The binder covers a surface of Escherichia coli deoxyribodipyrimidine photo-lyase formed by beta strands, neighboring helices and loops of the photolyase/cryptochrome alpha/beta domain.

Target sequence: TTHLVWFRQDLRLHDNLALAAACRNSSARVLALYIATPRQWATHNMSPRQAELINAQLNGLQIALAEKGIPLLFREVDDFVASVEIVKQVCAENSVTHLFYNYQYEVNERARDVEVERALRNVVCEGFDDSVI

Starting antibody Fv: VH: QVQLQQSGPRLVRPSQTLSLTCAISGDSISNPFRRWSWIRQSPSRGLEWLGRTLSRSPLRNKYAVSVESRITVNPDTSRNQFTLQLNSVTPEDTALYYCARTDLEKYPSKVFDYWGQGTLVTVSS VL: QSALTQPASVSGSPGQSITISCTGTSSGDVRIEYVHWYQQHPDKAPKVLLYEVSKRPSGVSSRFSGSKSGNTASLTISGLQAEDQADYHCQSLDSNNYIVFGGGTKLTVL

Predicted complex (target, then binder):
Amino acid sequence: TTHLVWFRQDLRLHDNLALAAACRNSSARVLALYIATPRQWATHNMSPRQAELINAQLNGLQIALAEKGIPLLFREVDDFVASVEIVKQVCAENSVTHLFYNYQYEVNERARDVEVERALRNVVCEGFDDSVI
Amino acid sequence: QVQLQQSGPRLVRPSQTLSLTCAISGDSISNPFRRWSWIRQSPSRGLEWLGRTLSRSPLRNKYAVSVESRITVNPDTSRNQFTLQLNSVTPEDTALYYCARTDLEKYPSKVFDYWGQGTLVTVSS
Amino acid sequence: QSALTQPASVSGSPGQSITISCTGTSSGDVRIEYVHWYQQHPDKAPKVLLYEVSKRPSGVSSRFSGSKSGNTASLTISGLQAEDQADYHCQSLDSNNYIVFGGGTKLTVL
Repeated sequence: TTHLVWFRQDLRLHDNLALAAACRNSSARVLALYIATPRQWATHNMSPRQAELINAQLNGLQIALAEKGIPLLFREVDDFVASVEIVKQVCAENSVTHLFYNYQYEVNERARDVEVERALRNVVCEGFDDSVI
Repeated sequence: QVQLQQSGPRLVRPSQTLSLTCAISGDSISNPFRRWSWIRQSPSRGLEWLGRTLSRSPLRNKYAVSVESRITVNPDTSRNQFTLQLNSVTPEDTALYYCARTDLEKYPSKVFDYWGQGTLVTVSS
Repeated sequence: QSALTQPASVSGSPGQSITISCTGTSSGDVRIEYVHWYQQHPDKAPKVLLYEVSKRPSGVSSRFSGSKSGNTASLTISGLQAEDQADYHCQSLDSNNYIVFGGGTKLTVL
């Protein structure tokens, strides 16, 4: 049994419902995934400072996850649509049985979540409402 | 001990709205690792999952394609309960209705571990 | 549900073993590795019997066992007893991650 946590904007270990679900009472192997979409970021007016902040968060996250025995897989693609295929590839390459993620609420991000669940025929997918207040 | 207690009318006229309530004891509807579903049973179709809700994210509700244009499942955190509304009913909606829980902490797969007692709803003139 | 096929009925005598099948369609729309089984006595709600093909919840007799082969999951009841007379339902996920149930199997103990 292999659990995959797909990190998006929730680059943290504590108070992370998807991570908690993947790690809870399980002897499953746990992997983490982040997919950078720089071209998509540019169309949403992401500043260079915001990109630097994300990179710093990713470095910290990778170290913290490694201390828990969880490798963080990093991928980069042009846009959200291409990221669906990356999730499929990572799941196939690592024999992933369960995919966990925290919901996103923007239109394009929600559409991506729906398409990923449709594309992953042999993976149990579960999203979590991890919104704060 | 977790218990799901159903209530609601047993006779509904065609074209009206079927409304049922599931009250939860021994657990919290606000628990983010729980999912709350409605399932119905008829002799011709067997068990049929209708939809489920989360406590805070109505946009993330999932509904079976067969009823998605007519169904709403609503959580009520203040009363620790959730409801089914099925609009524009026809006699084909006559069935035994159950509410049921999925516990993602105990079962990472989608298993229904607690069920309500069932409510037989007849749609007839 | 049309995605999971079960026999309509099965019968056996006390002490015998019987098997109930749950077969997904050839389209691959159903995830047989995640099949769950429910037992339902008359006028009662279904109760979890097995989950994820072969895993048994606490309190369920070891007389109930599960397996899969190809696109078919099987529930086996050994040492059949009168109280095993019930309806049995299988459940899984379709290709859209939605819940699907088999049509149900009525088990008669002769």

Binder residues are marked HC (heavy chain) or LC (light chain), and unmarked residues are the target's. Numbering is sequential along each chain. All structures and binding outcomes are computed predictions, not measurements.

## Candidate 1

The swaps are HC R60Y, LC E33D and LC S95Y. HC R60 lies against Y103 and R110, hydrogen-bonds to the Q104 backbone and forms a salt bridge with D113. LC E33 grazes N122, and LC S95 grazes E117, R118 and R121.

This candidate is predicted to bind more strongly than the starting design and is carried forward. HC Y60 trades the salt bridge for contact with Y105, LC D33 has no lasting contact, and LC Y95 brushes R118. Added aromatic packing may help, but no swap is tested alone.

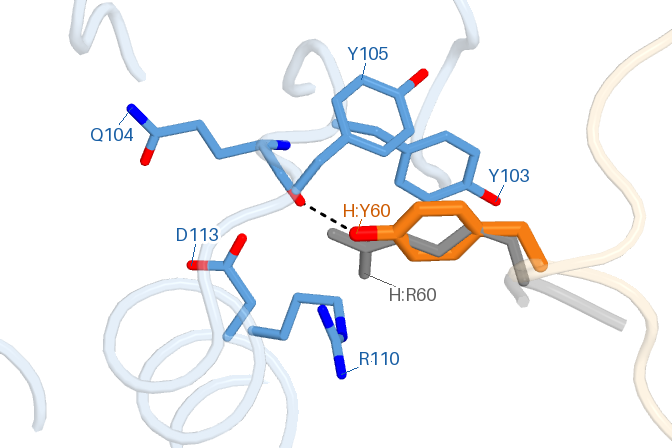
HC R60Y near Y103, Y105, R110 and D113, with the old side chain gray, the new one orange and target residues blue. Each close-up shows one of several predicted models, with close polar atoms joined by dashes; a bond that most other predictions lack is treated as absent in the text.

## Candidate 2

HC R56I replaces an arginine that touches V132 and bonds to the I133 backbone. LC N97Y replaces an asparagine that skims E117, V123 and C125.

With these swaps, predicted binding holds steady, and neither is kept. The binder adopts a different pose, with HC I56 against N55 and LC Y97 against V77, A82 and I86, so the tie says little about the original site.

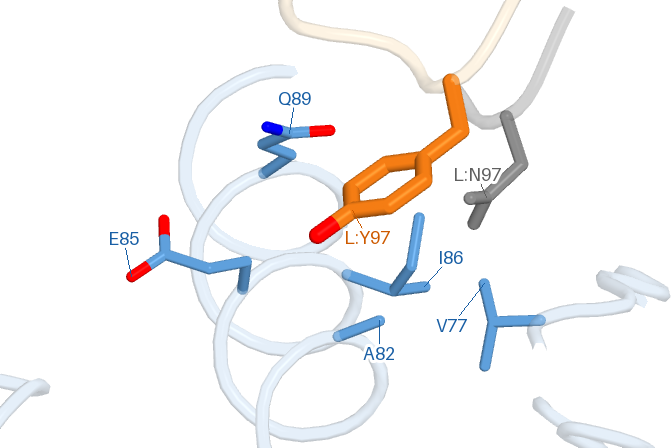
LC N97Y near V77, A82 and I86, with the old binder laid onto the new pose.

## Candidate 3

This candidate combines HC P58T, HC Y60F and HC K110L. HC P58 has no stable contact, while HC Y60 meets Y103, Y105, R110 and the Q104 backbone. HC K110 bonds to the C125 backbone and pairs with E126.

Predicted binding moves downward, and the swaps are dropped. HC T58 stays free and HC F60 keeps its packing without the hydrogen bond, but HC L110 only grazes E126. The lost polar contacts, including a salt bridge from HC E105 to R24, are a plausible cause.

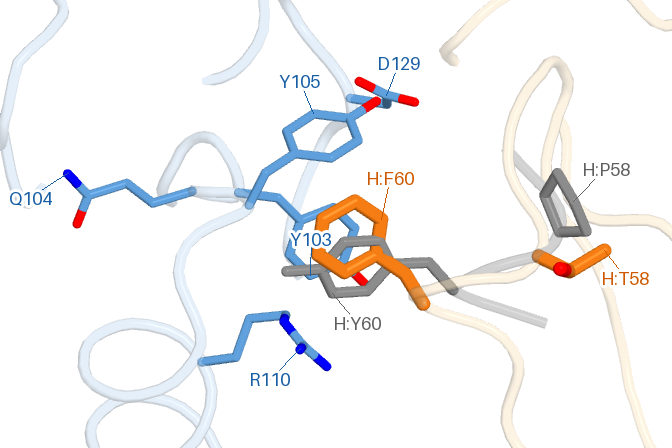
HC Y60F and HC P58T, with Y103, Q104, Y105 and R110.

## Candidate 4

The swaps are HC R35Q, LC Y95E and LC N97P. HC R35, in CDR-H1, forms a salt bridge with E126 and bonds to the G127 backbone. The light-chain residues, both in CDR-L3, touch the target only lightly.

For this binder, modelled association is strongly disfavored relative to the best design so far, still candidate 1. No reliable pose emerges, so the new contacts are unknown. Losing the charge that pairs with E126, adding an acid near E117 or constraining the loop with proline could each contribute.

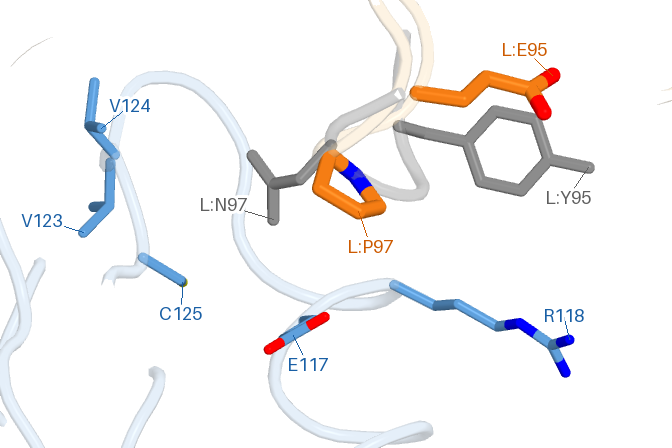
LC N97P and LC Y95E, with E117, R118, V123 and C125.

## Candidate 5

Here HC L59Y joins HC E105Y and LC Y34I. HC L59 rests on R110, HC E105 pairs with R24, and LC Y34 covers V124 while bonding to the T97 and N122 backbones.

This binder is predicted to bind about as strongly as candidate 1, which stays. HC Y59 reaches R110 and V114, HC Y105 lies against A20 and R24, and LC I34 scarcely meets V124. New packing may offset the lost polar bonds.

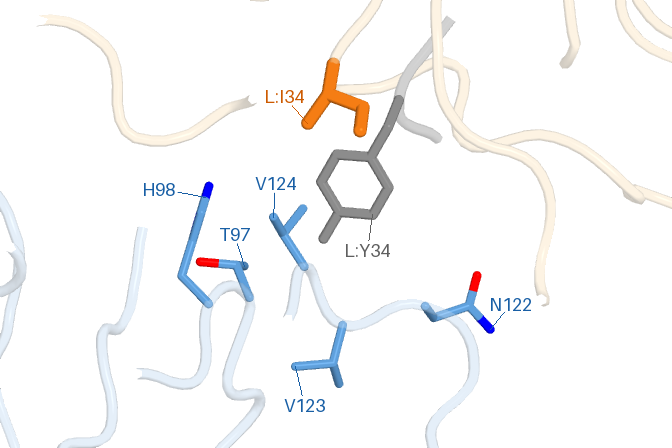
LC Y34I near T97, N122 and V124.

## Candidate 6

HC F33I changes a CDR-H1 ring seated against L17, A21, R24 and F128. LC D29Y changes an aspartate that brushes R121.

With this pair, predicted binding weakens, and neither swap is kept. HC I33 retains only F128, and LC Y29 finds no steady partner. Isoleucine probably cannot span the largely nonpolar patch that the ring covers.

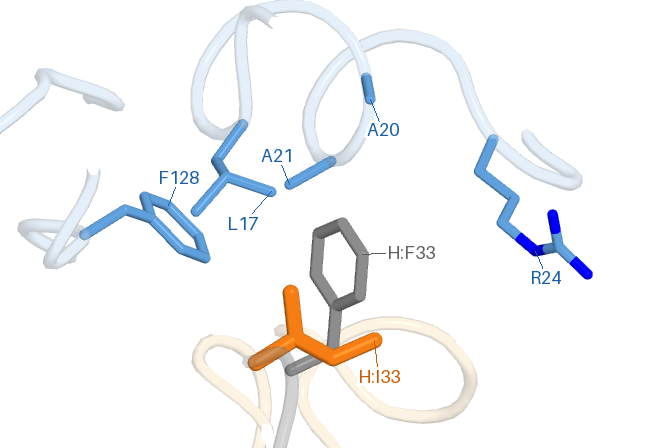
HC F33I near L17, A21, R24 and F128.

## Candidate 7

The swaps are HC F33Y, LC Y34N and LC K55H. HC F33 occupies the same patch, LC Y34 contacts T97, N122 and V124, and LC K55 has no persistent contact.

Predicted binding shows no clear shift, so candidate 1 remains. HC Y33 keeps L17, A21 and F128 and bonds to the L17 backbone, while LC N34 holds only V124. The retained ring appears to preserve packing, although gains and losses could be cancelling.

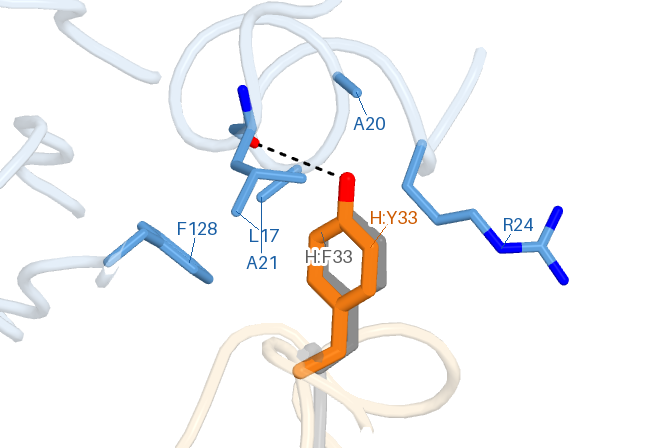
HC F33Y near L17, A21 and F128.

## Candidate 8

HC F33E puts an acid in place of the ring on L17, A21, R24 and F128. HC S57H enlarges a CDR-H2 serine that skims Y105 and D129.

For the binder carrying both, computed association is disfavored relative to candidate 1, which is retained. HC E33 forms a salt bridge with R24 but gives up the nonpolar contacts. HC H57 lies against Y105 and bonds to D129 and S131. These additions apparently cannot replace the aromatic packing.

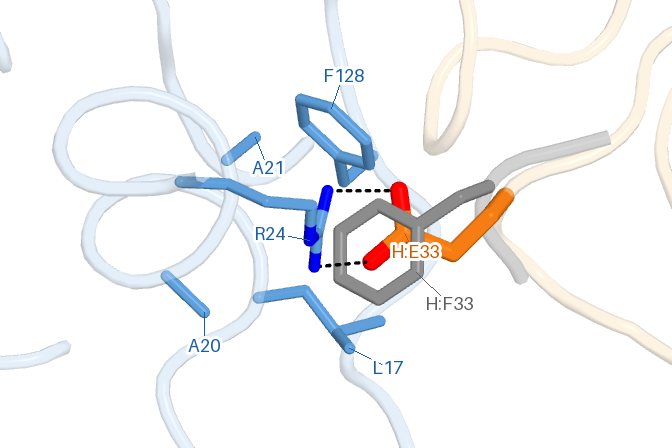
HC F33E near L17, A21, R24 and F128.

## Candidate 9

This candidate carries HC K110Y, LC D33H and LC Y95S. HC K110, in CDR-H3, engages E126 and the C125 backbone. LC D33 has no regular partner, and LC Y95 grazes R118.

It is predicted to bind slightly more weakly than the best design so far and is set aside. HC Y110 rests against E126 and hydrogen-bonds to it, LC H33 stays free, and LC S95 brushes R121. A new salt bridge from HC R52 to E126 may soften the loss of the lysine.

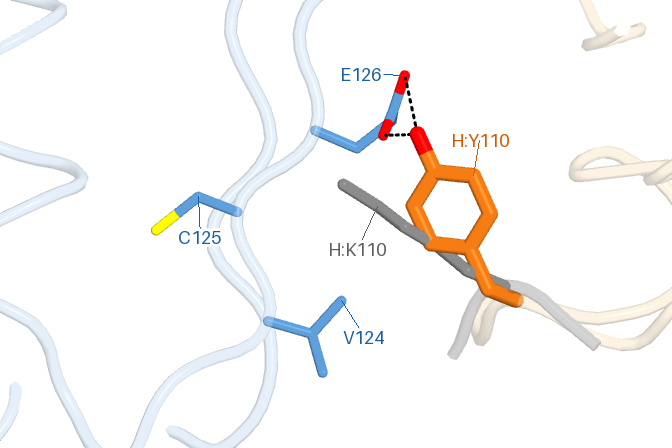
HC K110Y near V124, C125 and E126.

## Candidate 10

HC F33V shrinks the residue covering L17, A21, R24 and F128. HC P108E replaces a proline in light contact with H98 and V124.

With these swaps, modelled binding weakens, and both are dropped. HC V33 reaches only F128. HC E108 gains hydrogen bonds with N25 and H98, but the bonds from HC K110 to C125 and from LC Y34 to T97 disappear. The result again suggests that HC position 33 needs a ring.

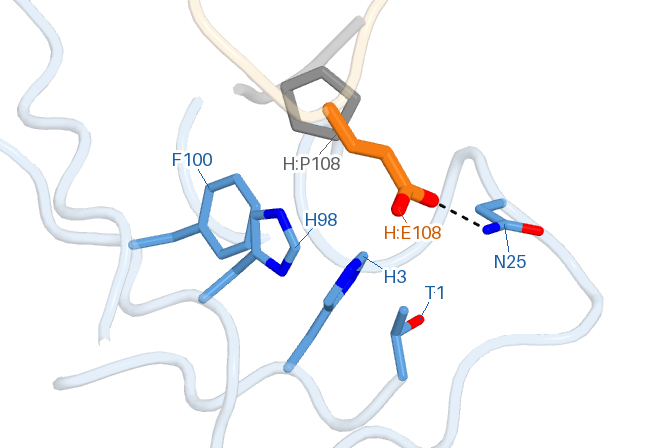
HC P108E near N25, H98 and F100.

## Candidate 11

The swaps are HC L59R and LC N97Q. HC L59 rests on R110, and LC N97 only just reaches E117, V123 and C125.

Predicted binding moves upward, making this the best design so far. LC Q97 hydrogen-bonds to the backbones of E117, V123 and C125, HC R59 lies against Y105, and HC R52 pairs with E126. Glutamine's extra methylene probably brings its amide within reach of the main chain, although the heavy-chain swap may share the credit.

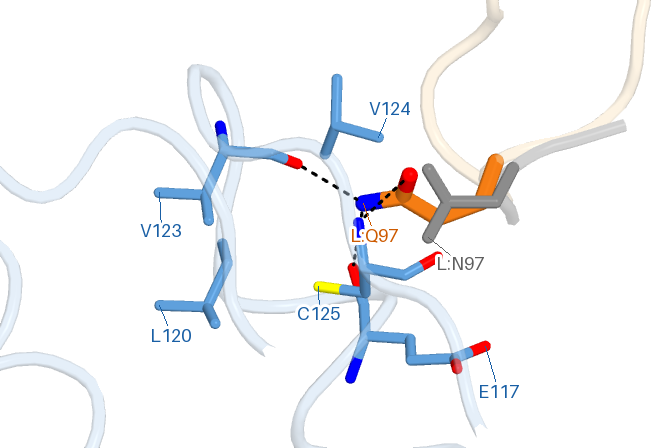
LC N97Q near E117, V123 and C125.

## Candidate 12

HC Y60R accompanies LC R31K and LC Y34F, both in CDR-L1. HC Y60 touches Y103, Y105 and D129. LC R31 bonds to the L120, R121 and V123 backbones, and LC Y34 bonds to the T97 backbone while touching N122 and V124.

For this binder, predicted association is favored over candidate 11, and all three swaps are carried forward. LC F34 nestles among T97, H98, N122, V123 and V124. LC K31 keeps the L120 bond and leans on V123. HC R60 bonds to the Q104 backbone and meets Y103 and R110, despite the latter's like charge. Removing the hydroxyl may let the light-chain ring settle more fully, but its effect is not isolated.

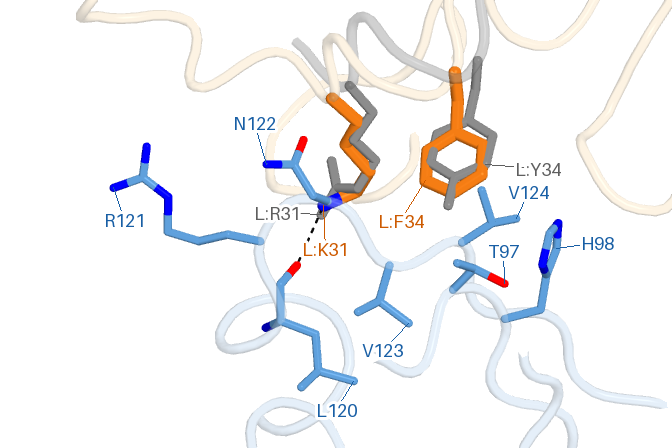
LC Y34F and LC R31K near T97, H98, L120 and N122 to V124.

## Candidate 13

The swaps are LC K31M, LC F34Y and LC Q97N. LC K31 bonds to the L120 backbone, LC F34 sits between T97 and V124, and LC Q97 bonds to the E117, V123 and C125 backbones.

This binder is predicted to bind far more weakly than candidate 12 and is discarded. LC M31 touches N122 and V123 but cannot donate a side-chain hydrogen bond. LC Y34 regains the T97 bond but covers less surface, and LC N97 loses E117. Loosening these neighboring contacts together may explain the large drop.

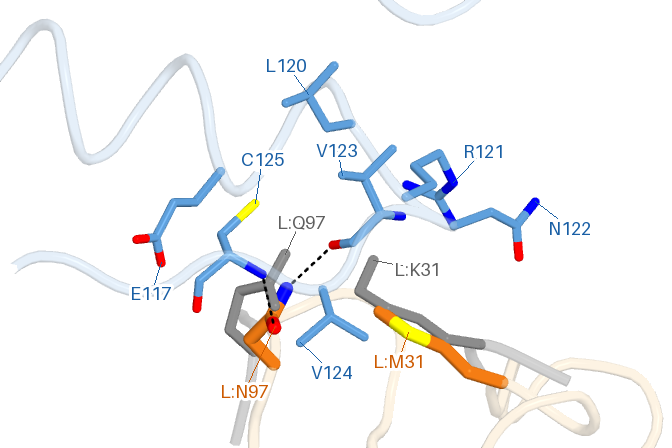
LC Q97N and LC K31M near E117, L120, V123 and C125.

## Candidate 14

LC Y95R replaces a tyrosine that skims E117 and R118. LC Q97N shortens the amide side chain bonded to E117, V123 and C125.

With these swaps, computed binding weakens, so candidate 12 stays. LC N97 bonds only to the E117 backbone, and LC R95 brings a positive charge close to R118. Shorter reach and repulsion are both plausible causes.

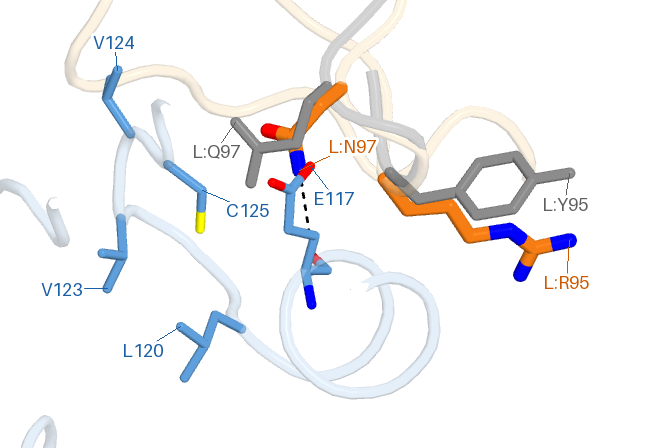
LC Q97N and LC Y95R, with E117, V123 and C125.

## Candidate 15

This candidate combines HC R60Y, LC K31R and LC Y95S. HC R60 contacts Y103, Q104 and R110, LC K31 contacts L120 and V123, and LC Y95 grazes E117 and R118.

Predicted binding moves slightly downward, and the swaps are not kept. HC Y60 gains D129 but loses the Q104 bond, LC R31 bonds to the E117 and L120 backbones, and LC S95 remains peripheral. Elsewhere, HC S57 releases D129 and LC D29 loses its salt bridge with R121. These mixed changes point to no single cause.

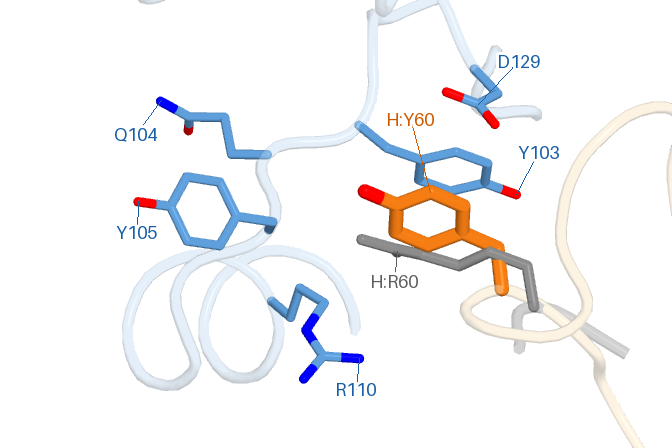
HC R60Y near Y103, Q104, R110 and D129.

## What the target asks of a binder

Candidate 12 is the best design overall, predicted to bind far more strongly than the start. It carries HC L59R, LC R31K, LC E33D, LC Y34F, LC S95Y and LC N97Q, with HC position 60 back at arginine.

Final sequence: VH: QVQLQQSGPRLVRPSQTLSLTCAISGDSISNPFRRWSWIRQSPSRGLEWLGRTLSRSPRRNKYAVSVESRITVNPDTSRNQFTLQLNSVTPEDTALYYCARTDLEKYPSKVFDYWGQGTLVTVSS VL: QSALTQPASVSGSPGQSITISCTGTSSGDVKIDFVHWYQQHPDKAPKVLLYEVSKRPSGVSSRFSGSKSGNTASLTISGLQAEDQADYHCQSLDYNQYIVFGGGTKLTVL

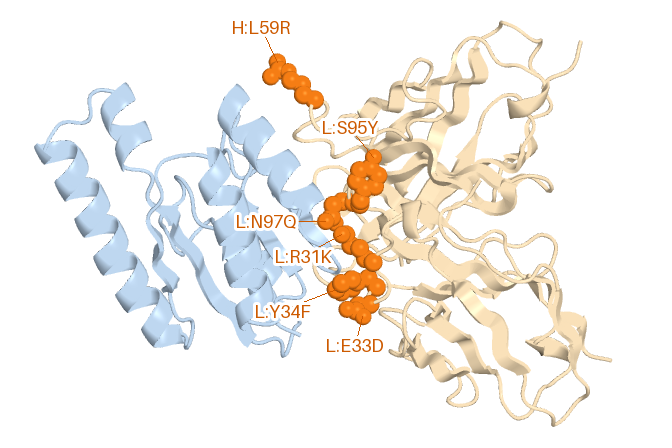
The final complex, with the target pale blue, the binder pale orange and side chains that differ from the start as orange spheres.

The predictions favor an aromatic ring at HC 33, spanning L17, A21 and F128, and phenylalanine at LC 34, against T97, H98 and N122 to V124. They also favor hydrogen-bonding side chains long enough to reach the exposed backbone between E117 and C125, notably glutamine at LC 97 and lysine at LC 31. Positive residues at HC 35 and HC 110 complement E126 while bonding to the adjacent backbone. At HC 60, both arginine and tyrosine appear in improved designs, lying against Y103.

Because the swaps always come in groups, each preference is an inference. The predictions argue against aliphatic or acidic replacements for the HC 33 ring, removing the charges that face E126, and shortening LC Q97. They also disfavor giving up the hydrogen-bond donor at LC 31 or placing arginine at LC 95, beside R118.